Interviewer: The target is ParE, a plasmid stabilization system protein from Mucilaginibacter: MIYEVIFRLKAEKDLEDIQDYYNKTLPILTDKFFLEFFGTMKFVEREPQLFQIRYQSIRIAPLYQFPYGIHYKEAKNKIIVYRVLHTKRYFK

The starting minibinder is: QDLEDLLSNPKKRKYVKNNLREFIELYEKFENGGFNVYVVEDDDDDEDFDVSELSEEQRERAYRFMRKLMNRAFPTARRLLRELEQ

This is the structural model for those sequences.
């Protein structure tokens, strides 16, 4: 239950870019994106090994309503979020 | 057409309701100080570090960042959950 959640700076930047993108497009989408993002993070915290490893020990938890995935690793009692990327950018 | 039309799909509606409940539960935990979050530099070999080595500044940065995003989404989450539960 008690995981330390660690965002890499690149992941924080990814989220800021997503916020800026949706704010310019339709601000309600920003709200909906982050509500699903955090709900998905809570699911990852509860079941960190559900999603298969995709590359370099990184797992991807996809969002259902938005074409984004949370790129993370679980280690001991840590969830380390490396990137939050559009599905077309997963391996960049 | 509005994003509300996307919520008319039964499987999507159930997923969204569950996701909203998870978010609201997380938000309440966060407001009560029960959430441990940090932001760390990208250019470190971070798999070797211990969480006890993280600074209060790294925690405070993550907390401010997440609070801003969560507070923004919370009123919408409450409204959508009310609409979906009727």
């Amino acid at each position: 239950m008690i995981y330390e959640v660690i965002f890499r700076l690149k992941a924080e930047k990814d989220l800021e870019d997503i916020q800026d993108y949706y704010n310019k497009t339709l601000p309600i989408l920003t709200d909906k994106f982050f509500l699903e993002f955090f709900g998905t993070m809570k699911f990852v915290e509860r079941e960190p090994q559900l999603f298969q490893i995709r590359y370099q020990s990184i797992r991807i938890a996809p969002l259902y309503q938005f074409p984004y995935g949370i790129h993370y690793k679980e280690a001991k009692n840590k969830i380390i979020v490396y990137r939050v990327l559009h599905t077309k950018r997963y391996f960049k | 057409q509005d994003l509300e039309d996307l919520l008319s799909n039964p499987k999507k509606r159930k997923y969204v309701k569950n996701n909203l409940r998870e978010f609201i539960e997380l938000y309440e935990k966060f407001e009560n100080g029960g959430f441990n979050v940090y932001v760390v530099e990208d250019d470190d070999d971070d798999e070797d570090f211990d969480v006890s080595e993280l600074s209060e500044e790294q925690r405070e940065r993550a907390y401010r960042f997440m609070r801003k995003l969560m507070n923004r989404a919370f009123p919408t989450a409450r409204r959508l959950l009310r609409e979906l539960e009727q």

Where do they meet?

Designer: Binder residues 35 to 40 form a strand that pairs with the target's strand around V5 and F7, and an acidic loop follows, near target R8. The binder's second and third helices cover the target's hydrophobic F34, L35 and F38. All structures and binding effects here are computed, not measured. Each candidate builds on the best design so far, the incumbent, and its swaps stay only if it does better.

Interviewer: What should D44E/D46A do to binding?

Designer: Probably strengthen it, so both swaps stay. In the loop, A46 gives up a salt bridge to target R8 and a hydrogen bond to target Y82, and rests against target I80. The backbone of E44 now bonds to that arginine. Either swap could be responsible.

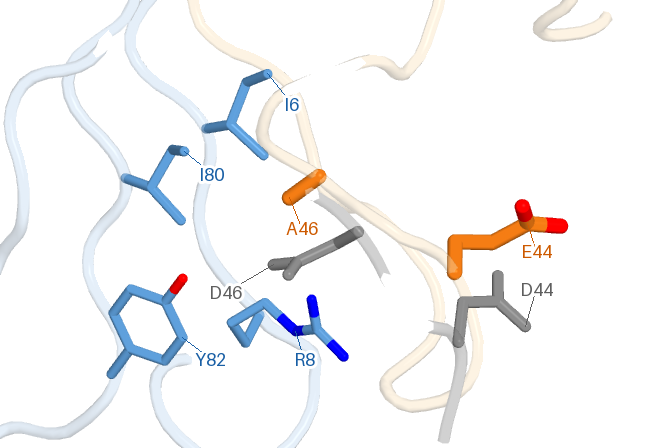
D44E/D46A beside target R8, I80 and Y82, with old side chains gray, new ones orange and target residues blue. Here and below, any dashes link polar atoms that lie close in one sampled model; the discussion ignores those that don't recur across predictions.

Interviewer: How would Q1E/F65M fare against the incumbent?

Designer: Likely worse. Binder position 1 hardly participates. In the third helix, F65 lies across target E12, L15 and E16, whereas methionine reaches target F7 and E12. The broad ring may cover that helix better.

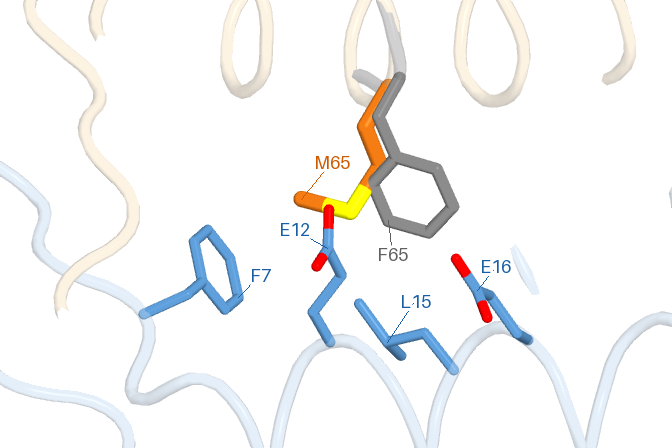
F65M beside target F7, E12, L15 and E16.

Interviewer: Should N19I/E41P bind worse?

Designer: No, it should bind about the same. In the second helix, I19 keeps asparagine's contacts with target E36 and G39 and adds L35, without evident benefit. Binder position 41 only grazes the target either way.

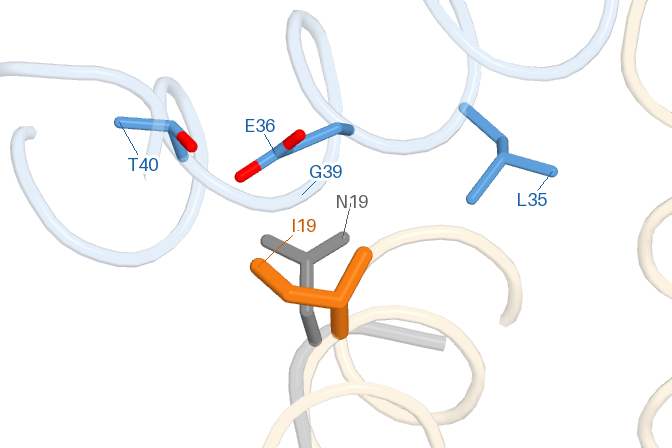
N19I beside target L35, E36 and G39.

Interviewer: Is Q1L/F23H a favourable change?

Designer: No, it is predicted to be strongly unfavourable. Binder F23 sits against target L35 and F38; histidine trades F38 for G39, and binder K12 and Y15 lose target Y64. With binder L1 making no lasting contact, I suspect the polar ring suits this hydrophobic patch poorly.

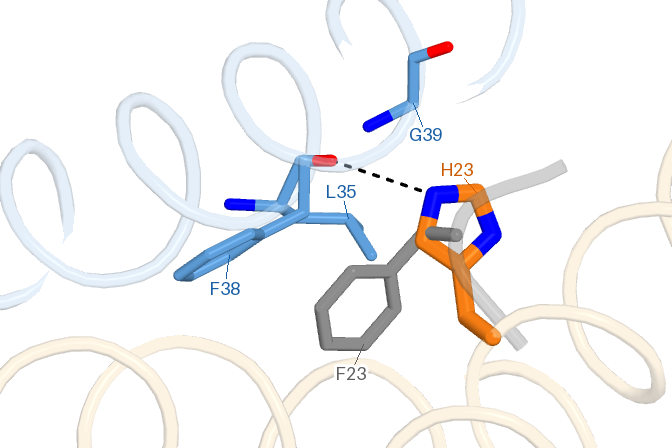
F23H beside target L35, F38 and G39.

Interviewer: Does E22D/L80M hold the target more firmly?

Designer: Yes, more firmly by prediction, and it becomes the incumbent. The shorter D22 keeps the salt bridge to target R46 but loses the one to K42, which binder E25 now leans against. In the third helix, M80 settles on target K32, which leucine only brushed. Better packing at either site may explain the gain.

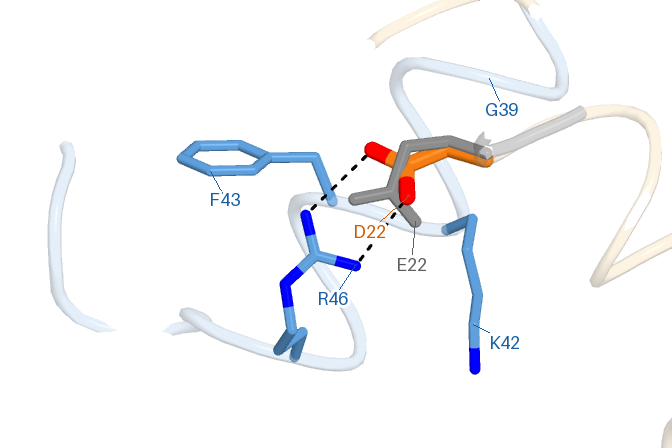
E22D beside target G39, K42 and R46.

Interviewer: Will the target be bound less tightly after Y15K/V16L?

Designer: Yes, far less tightly, the prediction says. Binder Y15 hydrogen-bonds to target E36 and lies against target Y64. Lysine only skims that ring, L16 finds no stable partner, and binder K12 and N19 lose contacts too. The tyrosine may anchor this end of the second helix.

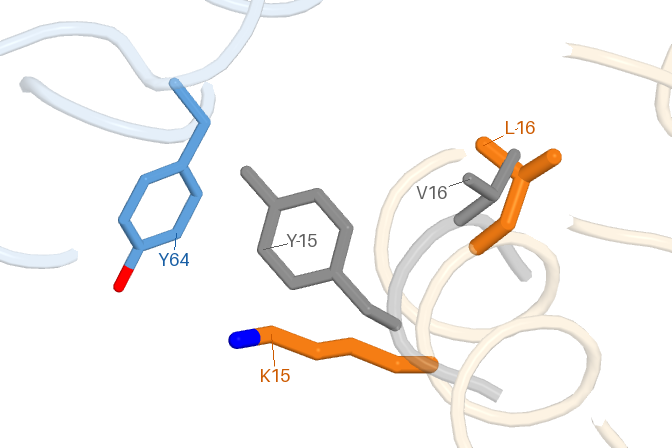
Y15K/V16L near target Y64, with the old binder laid onto the new pose.

Interviewer: What would you expect from G34K/D48S?

Designer: Probably no change. Binder position 34 stays disengaged here, and S48 drops the loop's salt bridge to target K76, which therefore looks dispensable.

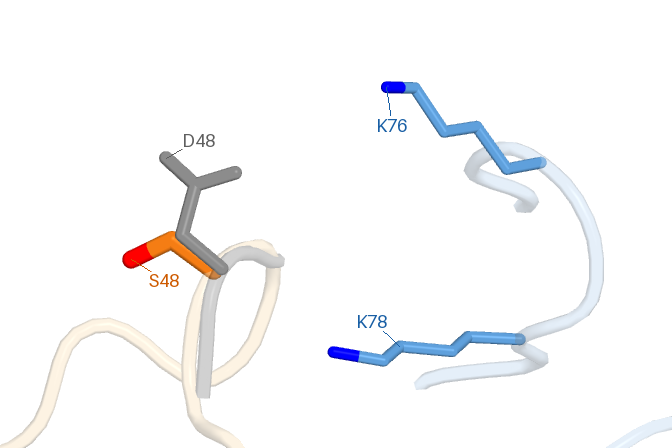
D48S beside target K76 and K78.

Interviewer: Were the binder to carry E41Y/A46F, how would it compare?

Designer: Likely worse. Y41 gains contact with target L9, and F46 meets target R8 and I80 as alanine did. However, binder E44 and E47 lose their respective holds on R8 and I80, so the added bulk may displace the loop.

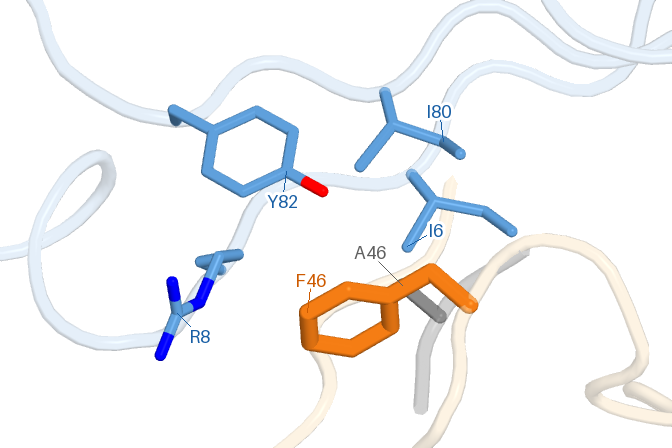
A46F beside target R8, I80 and Y82.

Interviewer: Should K29R/E41M bind worse than the incumbent?

Designer: No, I expect about the same. Like lysine, R29 forms a salt bridge with target E45 while sitting near the positive target K42. M41 adds contact with target L9, with no apparent net gain.

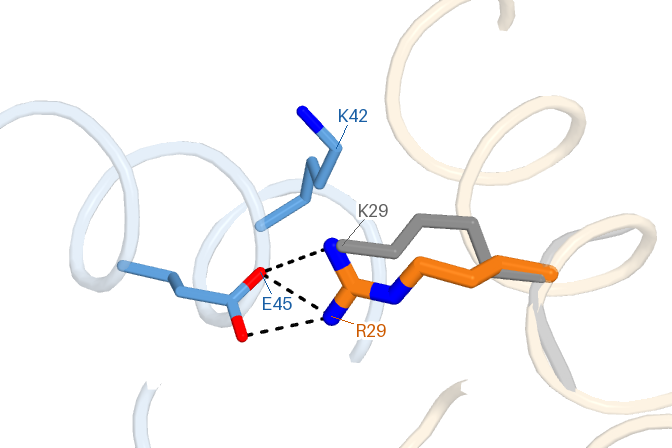
K29R beside target K42 and E45.

Interviewer: Does G34K/N36A favour binding?

Designer: Yes, it is predicted to, and both swaps carry forward. The backbones of K34 and A36 now hydrogen-bond to target Y3, extending the strand pairing. Binder L26 and F35 also close onto that tyrosine, and binder K29 bonds to the backbone of target M1. G34K did not achieve this alongside D48S, so N36A or the combination may be what matters.

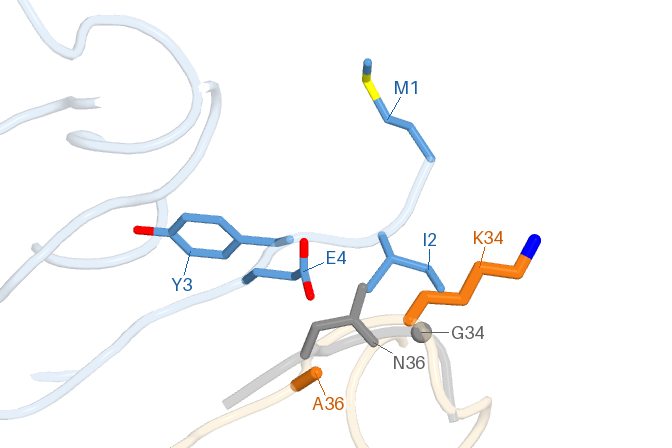
G34K/N36A beside target M1, I2, Y3 and E4.

Interviewer: Does V16L/F65M leave the target more firmly bound?

Designer: No, less firmly as modelled. L16, like valine, only grazes target Q65. M65 again exchanges target L15 and E16 for F7, and binder K34 loses its bond to target Y3. Both candidates carrying F65M fall behind, which points to the missing ring without isolating it.

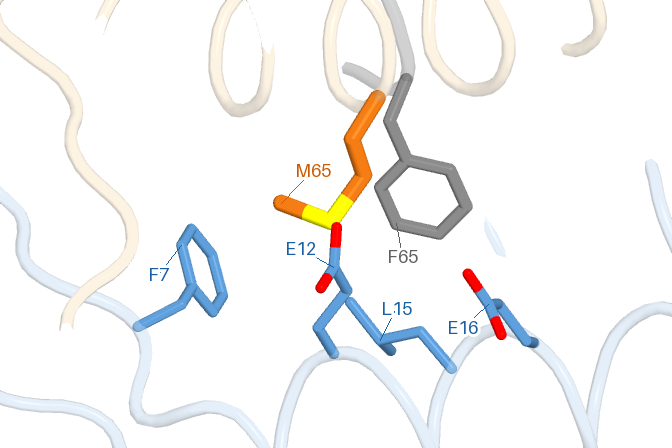
F65M among target F7, E12, L15 and E16.

Interviewer: Will binding be looser after K29Q/Y38F?

Designer: Yes, probably looser. Q29 replaces the salt bridge to target E45 and the bond to target M1 with a hydrogen bond to target K42. Binder F38 preserves its strand pairing but lacks the hydroxyl to bond with target E4. Either loss could matter.

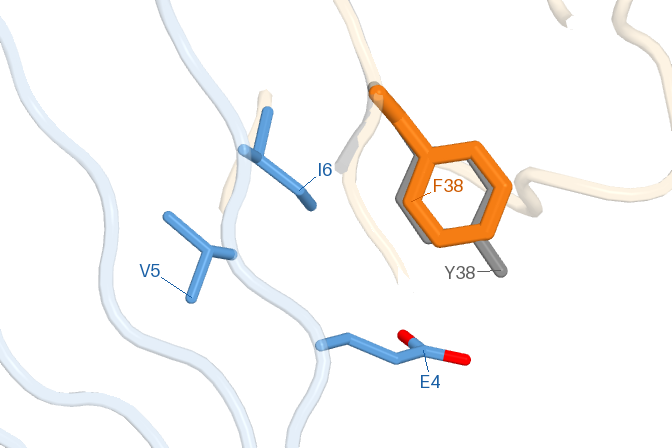
Y38F beside target E4, V5 and I6.

Interviewer: What might K34G/F35L do to binding strength?

Designer: Probably weaken it. G34 loses the backbone bond to target Y3. Binder F35 nestles against target Y3, V5 and F38, while leucine makes only glancing contact. The start of the strand seems less well seated.

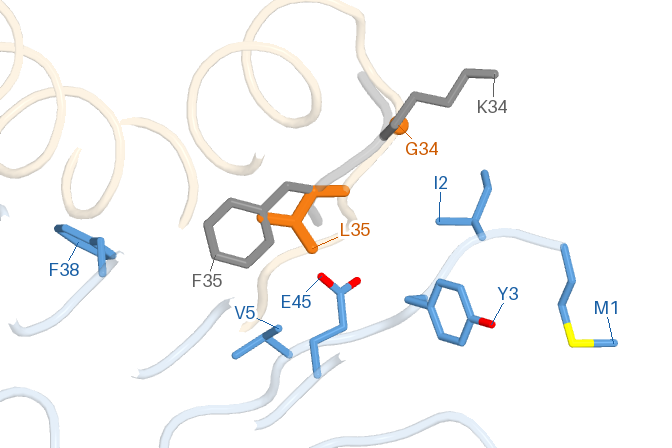
K34G/F35L beside target Y3, V5 and F38.

Interviewer: How would a binder with K29L/V39N fare?

Designer: Likely worse than the incumbent. On the strand, N39 stays against target L9 and hydrogen-bonds to target E12, where valine simply packed. L29 loses target E45 and M1, and the new bond may not make up for that.

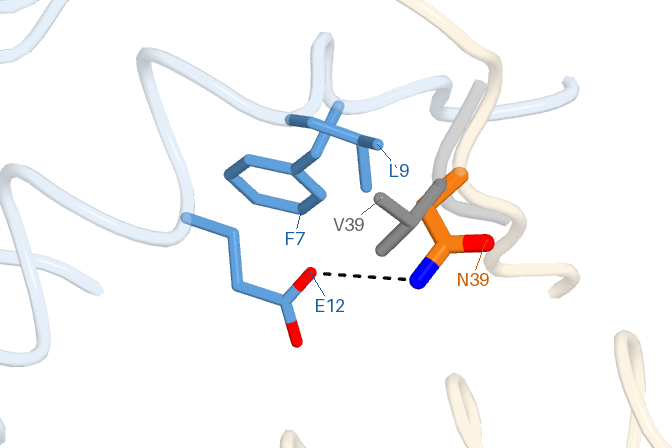
V39N beside target F7, L9 and E12.

Interviewer: Should Y15K/L69D bind worse?

Designer: Yes, worse is the prediction. K15 still meets target Y64 but loses E36. D69 gains a hydrogen bond to target Q19, yet puts a charge where leucine lay against target F34 and F38, and shielding a charge from water is usually costly. Both swaps may contribute.

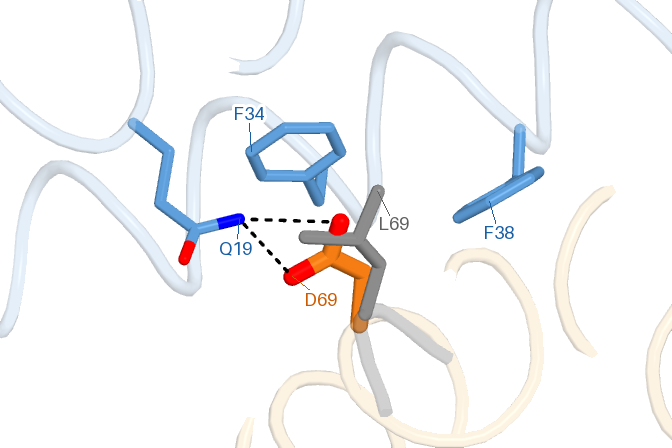
L69D beside target Q19, F34 and F38.

Interviewer: Is Y15K/K29G favourable?

Designer: No, it is computed to be unfavourable. K15 again fails to replace tyrosine's bond to target E36, despite the complementary charge. G29 abandons target E45 and M1, and glycine may also loosen the second helix.

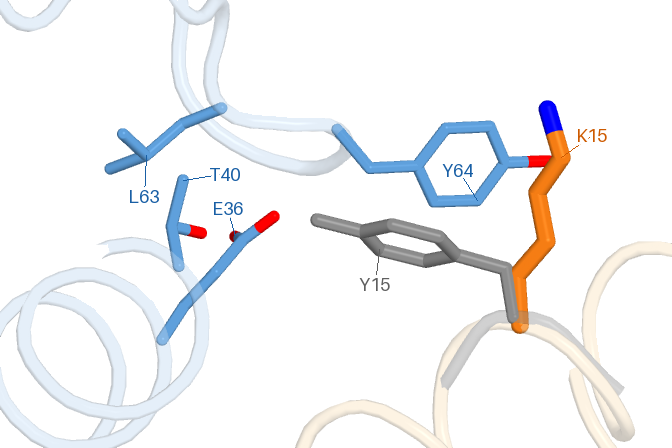
Y15K beside target E36 and Y64.

Interviewer: Does M70V/R72L grip the target more firmly?

Designer: No, likely less firmly. V70 still touches target F38. Binder R72 hydrogen-bonds to target N23 and the P27 backbone and pairs with target D31, whereas leucine merely rests on target T30 and D31. Losing that polar network is a plausible cause. Contacts with target M1 and Y3 also fade, which the local changes don't explain.

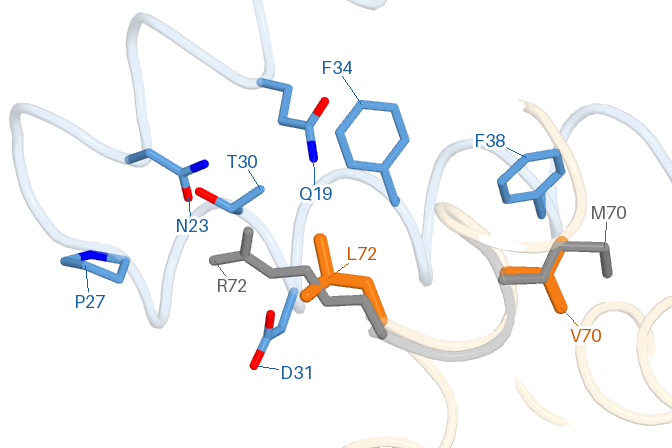
M70V/R72L beside target N23, P27, D31 and F38.

Interviewer: Which design is best overall?

Designer: The one carrying E22D/G34K/N36A/D44E/D46A/L80M. It is predicted to bind far better than the start, with a confidently modelled interface. Its sequence is: QDLEDLLSNPKKRKYVKNNLRDFIELYEKFENGKFAVYVVEDDEDAEDFDVSELSEEQRERAYRFMRKLMNRAFPTARRMLRELEQ

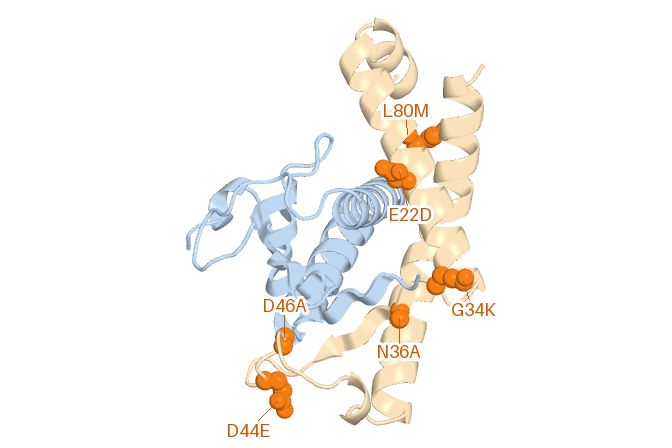
The final complex, with the target pale blue, the binder pale orange and side chains that differ from the start as orange spheres.

Interviewer: What does this target want from a binder?

Designer: The swaps come in pairs, so preferences at single positions are inferences. The predictions favour a strand paired along target Y3 to L9, with binder K34 and a small A36 flanking the aromatic F35, and binder Y38 offering its hydroxyl to target E4. In the following loop, they favour E44 with a small residue at 46.

On the binder's helices, they favour aromatic rings at 15, 23 and 65, facing target Y64, F38 and L15 respectively, and a hydrophobic residue at 69. Around that core, charges should complement the target's: binder D22 for target R46, lysine or arginine at 29 for target E45, and binder R72 for target D31. Binder M80 adds packing on target K32.

They argue against polar or charged side chains on the target's F34, L35 and F38 patch, replacing the binder's rings with flexible chains, removing the positive charge at 29 or 72, and crowding the loop at 46.